# Substitutions in an antibody Fv modelled against a Streptomyces DUF6233 protein

The target was a DUF6233 domain-containing protein from Streptomyces, possibly just one domain of it.

Target sequence: MRTRRLPGRPPQPAPGWVVRPAPERRGRTVVHDAACRHAAGGGTELGTQEAMDALMRDGARACTDCDAAAVLVPALELGQGHG

Starting Fv, numbered sequentially along each chain: VH: EVQLVQSGAEVKKPGASVKVSCKASGYDITKKATYWVRQAPGQGLEWIGEIDLELGTINFNEKFKSRATLTVDTSTSTAYLELSSLRSEDTAVYYCARGQRMDYWGQGTLVTVSS VL: DIQMTQSPSSLSASVGDRVTITCKASQNVGLVFAWFQQKPGKAPKGLIRSTSTLESGVPSRFSGSGSGTDFTLTISSLQPEDFATYYCQQGYSDPVTFGQGTKVEIK

Predicted starting complex, target first:
Amino acid sequence: MRTRRLPGRPPQPAPGWVVRPAPERRGRTVVHDAACRHAAGGGTELGTQEAMDALMRDGARACTDCDAAAVLVPALELGQGHG
Amino acid sequence: EVQLVQSGAEVKKPGASVKVSCKASGYDITKKATYWVRQAPGQGLEWIGEIDLELGTINFNEKFKSRATLTVDTSTSTAYLELSSLRSEDTAVYYCARGQRMDYWGQGTLVTVSS
Amino acid sequence: DIQMTQSPSSLSASVGDRVTITCKASQNVGLVFAWFQQKPGKAPKGLIRSTSTLESGVPSRFSGSGSGTDFTLTISSLQPEDFATYYCQQGYSDPVTFGQGTKVEIK
């Protein structure tokens, strides 16, 4: 159950993510910001770790029209660069 | 250094067509959608549609779908809106904007439709 | 079409005042909601995306809140450069629609 805003609370948590099938018919997927209009009305909601895991699968990509690519791709690269 | 530079103002008669250009610089036009929005004099903002080469989609406000065409010329990094069968109600400033965030906007193109 | 209704249509306030603008959607738009600022003769400028996320370069005196159908833009301490018209926008359902605008004038 997600916590909702209350007066005087700290800033809300970062938005979640949504994974959807890509328009291609090959089982490819696209990860979107939960507020992305291309994810409206569908898809599987993911937390940040789940979204990063989803991007590690073959045929996955991050949406460039919302924040998914800008946030998640650098995070994956930093983790890999430290490996 | 992201810029969207639009074509100049146009005056048209009812029934004509207009084609507005939007030249993108400072980013790859194929990696961000281009949105089109208009604003009639003294009025608010009205979405016309979007073209997204990355997603392979073109979406329209149904109000314009039969009269509007959205294209992108990737060799010149220029998006185009063509609106046909113009009416006086189409008099407006037409804007292009980058992506669903509309974080960068063109300067606007005034299209005046009058007899 | 989802109608976006802003309140008030206009307001006049003094520098330093707290200003609140509301926007009501006719249907649930989730978090796919934004605020824009437009000054006379200029294109609109994004202020807040995804309901509450400030766009880059937007002063922290601006904040957004709400969900579903009821949304609020707050300017905590109005400055002279905040004289503008403000628009809310939903992108949840096509067509993308904007509120009618709220004109903020400095006394």

All the structures and effects we will discuss came from computation, with variants judged by interface scores and never by experiment.

## 1. Light p.Val32Asn

We began in CDR-L1, where light Val32, resting against target Ala35 and Arg37, became asparagine. The variant was predicted to bind worse than the baseline, our starting design. It yielded no reliable pose, but a polar amide may have suited this nonpolar contact poorly.

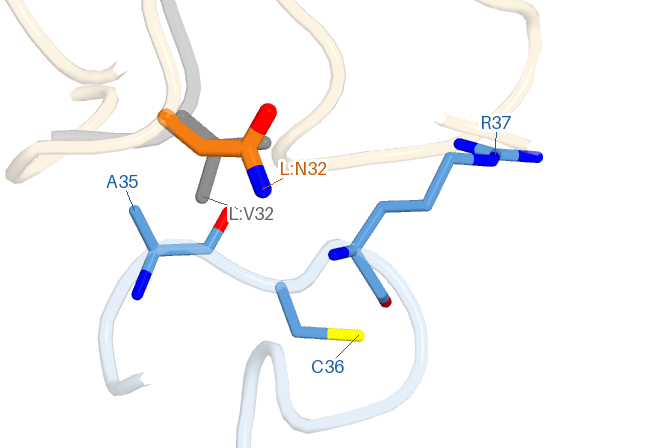
Light p.Val32Asn overlaid on the baseline pose, with the old side chain gray, the new one orange, and target Ala35, Cys36 and Arg37 blue. Each close-up shows one of several predicted models, with close polar atoms joined by dashes; the discussion ignores those that don't recur across predictions.

## 2. Heavy p.Gly99Val

Heavy Gly99, in CDR-H3, only grazed target Asp65. With valine there, the design was far inferior by the score. Its placement was uncertain; perhaps a branched side chain crowded the loop.

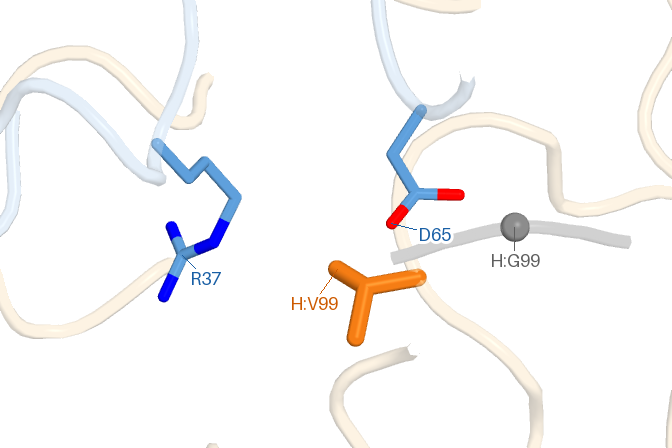
Heavy p.Gly99Val near target Arg37 and Asp65.

## 3. Light p.Arg49Tyr

Next, tyrosine replaced light Arg49, a framework residue that formed a salt bridge with target Asp67. Predicted binding worsened. No dependable pose emerged, though losing the charge pair was a plausible cause.

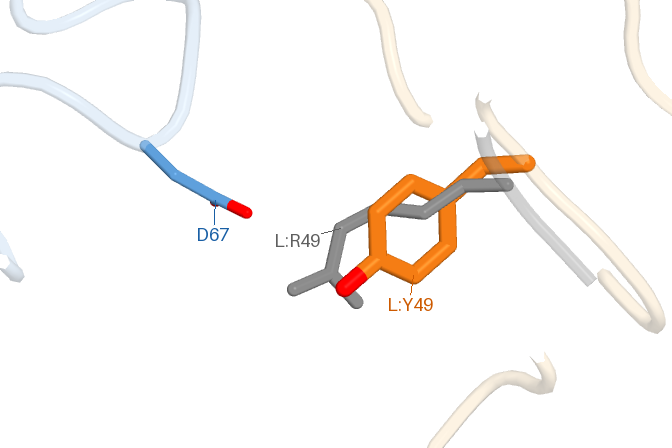
Light p.Arg49Tyr beside target Asp67.

## 4. Light p.Val96Ser

Light Val96, in CDR-L3, lay just within reach of target Arg37. Serine in its place was inferior by the score and left the pose unsettled. So faint a contact explained little, although valine may have supported the pocket around the arginine.

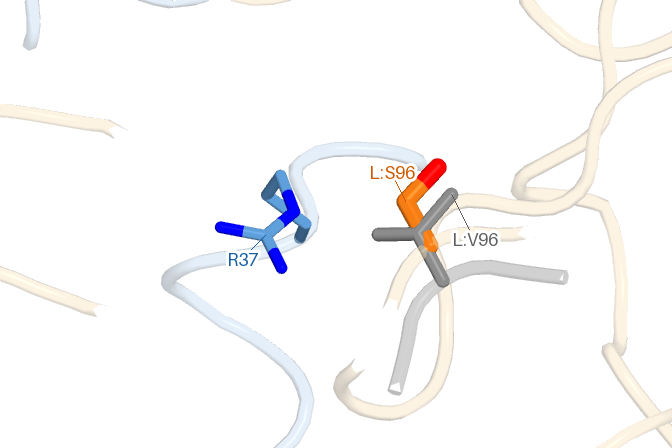
Light p.Val96Ser near target Arg37.

## 5. Heavy p.Tyr35Pro

In CDR-H1, heavy Tyr35 both leaned on target Arg37 and hydrogen-bonded to it. The proline variant was predicted to bind far worse. It could not be placed reliably. Proline lacks both the aromatic ring and the hydroxyl, and it may also have distorted the backbone.

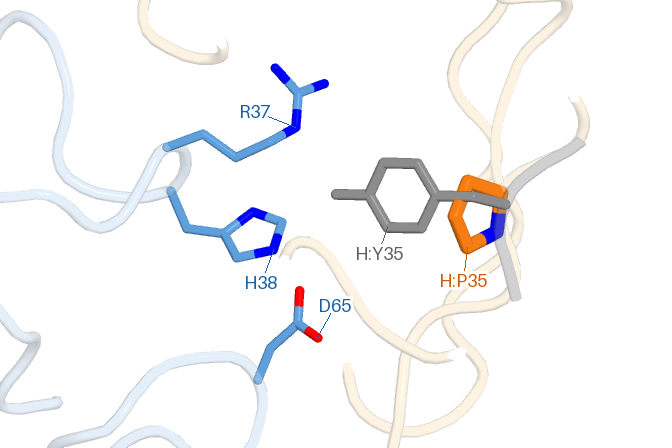
Heavy p.Tyr35Pro overlaid on the baseline pose, with target Arg37, His38 and Asp65.

## 6. Light p.Gly91Asp

Light Gly91, in CDR-L3, hydrogen-bonded to target Arg37 through its backbone. What about aspartate here? By the score it was inferior, and no trustworthy pose resulted. An acid near an arginine sounds attractive, but there may have been no room for it.

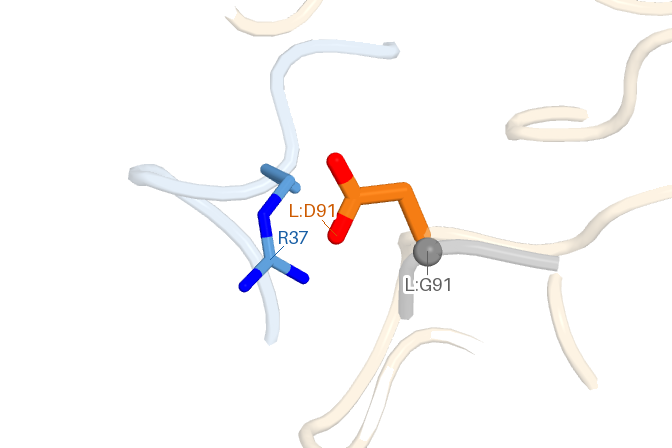
Light p.Gly91Asp overlaid on the baseline pose, with target Arg37.

## 7. Heavy p.Gly99Ser

We returned to heavy Gly99 and its glancing contact with target Asp65, this time with serine. The score was essentially unchanged, so the baseline stayed. Serine likewise only brushed Asp65. Together with valine, this suggested space for a small side chain and little more.

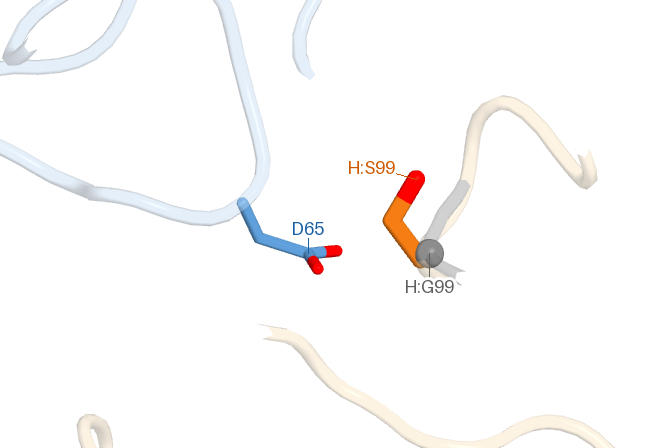
Heavy p.Gly99Ser near target Asp65.

## 8. Heavy p.Glu50Gln

Heavy Glu50, in CDR-H2, formed a salt bridge with target Arg37, and glutamine removed its charge. Predicted binding was about the same, and glutamate was retained. Gln50 hydrogen-bonded to Arg37, while heavy Glu54 gained a backbone hydrogen bond to target Arg61. A neutral polar partner apparently sufficed.

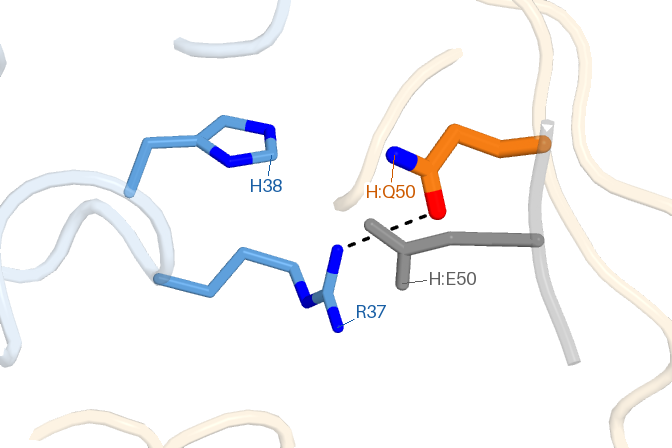
Heavy p.Glu50Gln beside target Arg37 and His38.

## 9. Heavy p.Tyr35Asp/p.Asp52Asn

Here heavy Tyr35, the aromatic partner of target Arg37, became aspartate, and heavy Asp52, in CDR-H2 near the like charge of target Asp65, became asparagine. The pair proved far inferior by the score, with no credible pose. Losing the ring would fit the proline result, but the two effects could not be separated.

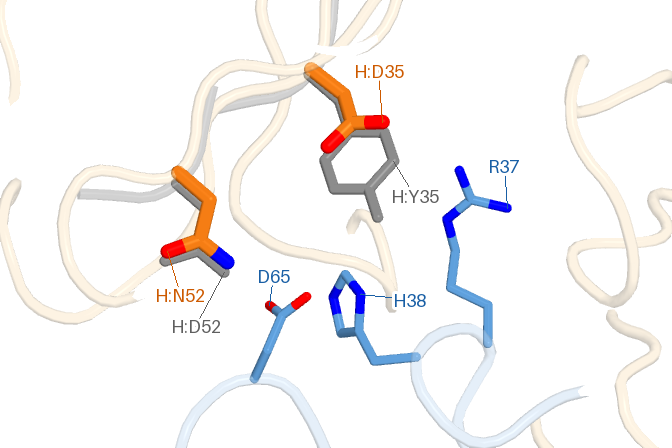
Heavy p.Tyr35Asp/p.Asp52Asn overlaid on the baseline pose, with target Arg37, His38 and Asp65.

## 10. Heavy p.Gln100Leu

Heavy Gln100, in CDR-H3, nestled against target Cys36, Arg37 and Asp65, hydrogen-bonding to the latter two. With leucine, the design was predicted to bind far worse. The pose was unresolved; a bulky, branched hydrocarbon may have fitted badly in this polar space.

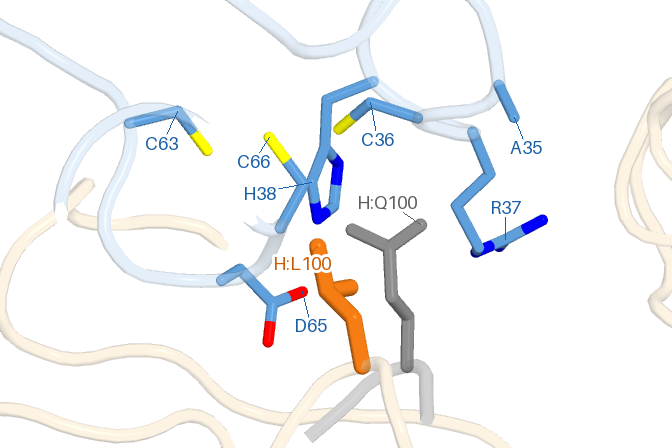
Heavy p.Gln100Leu overlaid on the baseline pose, with target residues including Cys36, Arg37 and Asp65.

## 11. Heavy p.Tyr35Trp

Now tryptophan replaced heavy Tyr35, with its packing and hydrogen bond to target Arg37. The variant was level with the baseline by the score and was not kept. Trp35 still lay against Arg37 without that bond, and heavy Glu50 came near the like charge of target Asp65. The ring seemed to matter more than the hydroxyl.

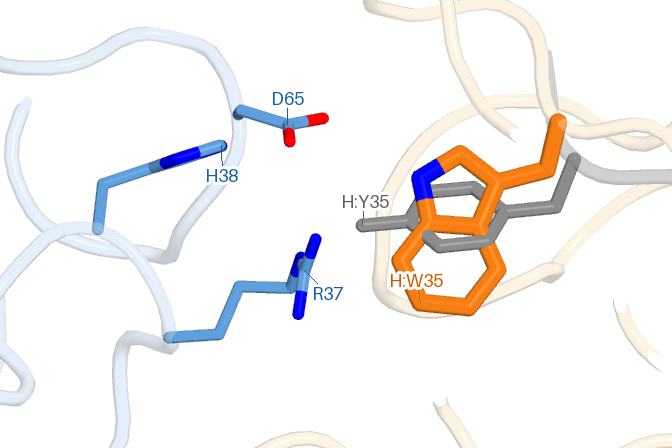
Heavy p.Tyr35Trp among target Arg37, His38 and Asp65.

## 12. Heavy p.Asp52Phe

Heavy Asp52, the acid close to target Asp65, was changed to phenylalanine. This variant was predicted to bind better and became the baseline. Phe52 settled against target His38, Cys63 and Asp65; heavy Leu55 also reached target Val30, and light Val96 pressed on target Arg37. The substitution probably traded charge repulsion for useful packing.

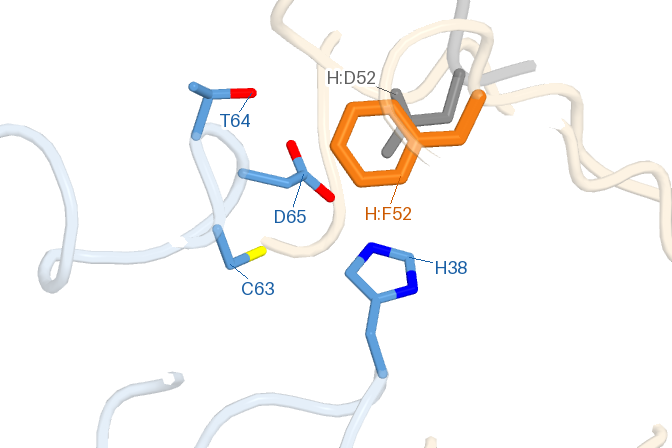
Heavy p.Asp52Phe among target His38, Cys63, Thr64 and Asp65.

## 13. Heavy p.Lys31Met / light p.Asp94Trp

Heavy Lys31, in CDR-H1, touched target Thr64 and made a backbone hydrogen bond to it, while light Asp94, in CDR-L3, formed a salt bridge with target Arg37. Methionine and tryptophan, respectively, left predicted binding about unchanged, and neither was carried forward.

Met31 kept both contacts, and Trp94 lay against Arg37. However, heavy Glu50 lost its salt bridge, light Val32 its contact with Arg37, and light Tyr92 its contact with target Ala40. New packing may have offset these losses.

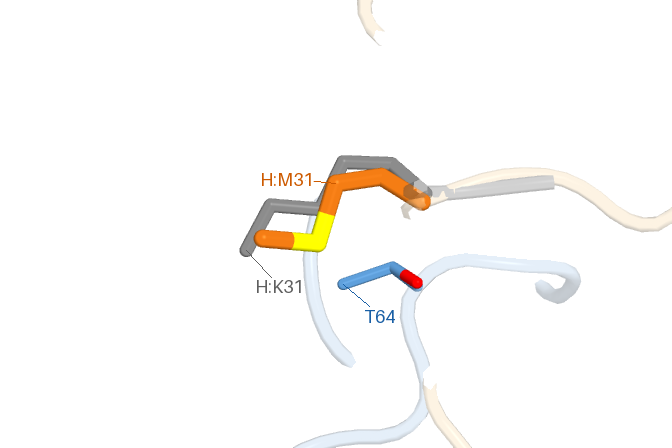
Heavy p.Lys31Met beside target Thr64.

## 14. Heavy p.Lys32Arg/p.Leu55Asp

Heavy Lys32, in CDR-H1, hydrogen-bonded to the backbone of target Thr64 and rested on Asp65. Heavy Leu55, in CDR-H2, touched target Val30 and His38. With arginine and aspartate, respectively, the design was superior by the score, and both entered the baseline.

Arg32 kept the lysine's contacts and added a salt bridge to Asp65, while Asp55 met target Pro23. Heavy Glu54 gained packing on target Arg61, though light Val32 and Val96 lost theirs on target Arg37. The new charge pair may have helped, but neither substitution was tested alone.

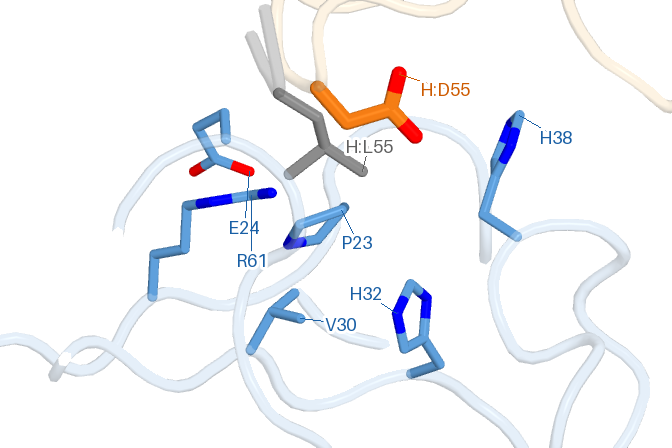
Heavy p.Leu55Asp among target residues including Pro23, Val30, His38 and Arg61.

## 15. Heavy p.Gln100Ala

Heavy Gln100, still packed and hydrogen-bonded among target Cys36, Arg37 and Asp65, was shortened to alanine. Predicted binding was better, and the variant became the baseline.

Ala100 kept only the packing on Arg37 and its backbone hydrogen bond to Asp65. Meanwhile, heavy Tyr35 and light Val32 regained packing on Arg37, and light Leu31 reached target Ala35. Less bulk perhaps let the neighbours close in. That would also fit the leucine result, although leucine was tried on an earlier baseline.

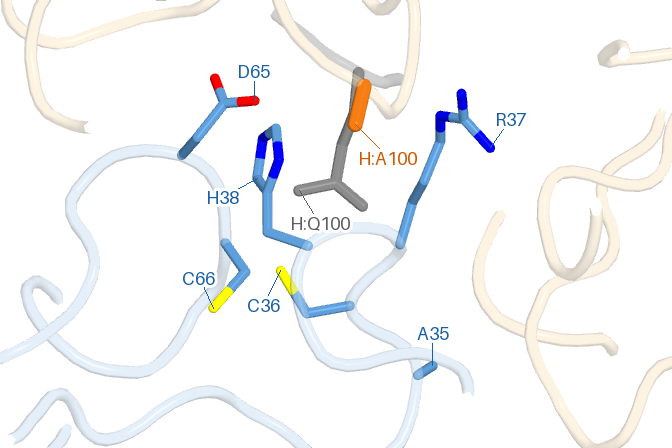
Heavy p.Gln100Ala among target residues including Ala35, Cys36, Arg37 and Asp65.

## What the predictions favored

The best design carried heavy p.Lys32Arg/p.Asp52Phe/p.Leu55Asp/p.Gln100Ala and an unchanged light chain. It was predicted to bind far better than the starting design, with moderate confidence in the modelled interface.

Final Fv: VH: EVQLVQSGAEVKKPGASVKVSCKASGYDITKRATYWVRQAPGQGLEWIGEIFLEDGTINFNEKFKSRATLTVDTSTSTAYLELSSLRSEDTAVYYCARGARMDYWGQGTLVTVSS VL: DIQMTQSPSSLSASVGDRVTITCKASQNVGLVFAWFQQKPGKAPKGLIRSTSTLESGVPSRFSGSGSGTDFTLTISSLQPEDFATYYCQQGYSDPVTFGQGTKVEIK

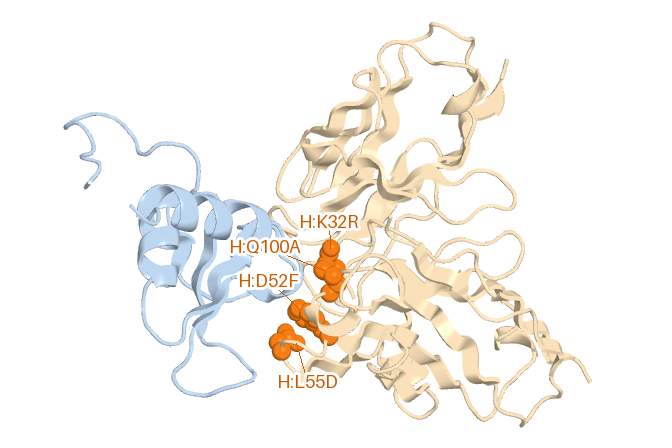
The final complex, with the target pale blue, the binder pale orange, and side chains that differ from the start as orange spheres.

So what did this target want? The predictions favored enclosing its Arg37 with an aromatic ring at heavy 35, a hydrogen-bond acceptor at heavy 50, valines at light 32 and 96, and glycine at light 91. Light Asp94 supplied a salt bridge, though it appeared replaceable.

Around the target's acidic Asp65 and Asp67, they favored basic partners at heavy 32 and light 49, with heavy Arg101 also pairing with Asp67. Phenylalanine at heavy 52 covered target His38 and Asp65, and small residues suited heavy 99 and 100. Heavy Asp55 had support only in combination with Arg32.

The things to avoid, on these predictions, were an acid at heavy 52 or light 91, losing the ring at heavy 35 or the charge at light 49, small polar replacements for the two light-chain valines, and branched hydrocarbon side chains at heavy 99 and 100.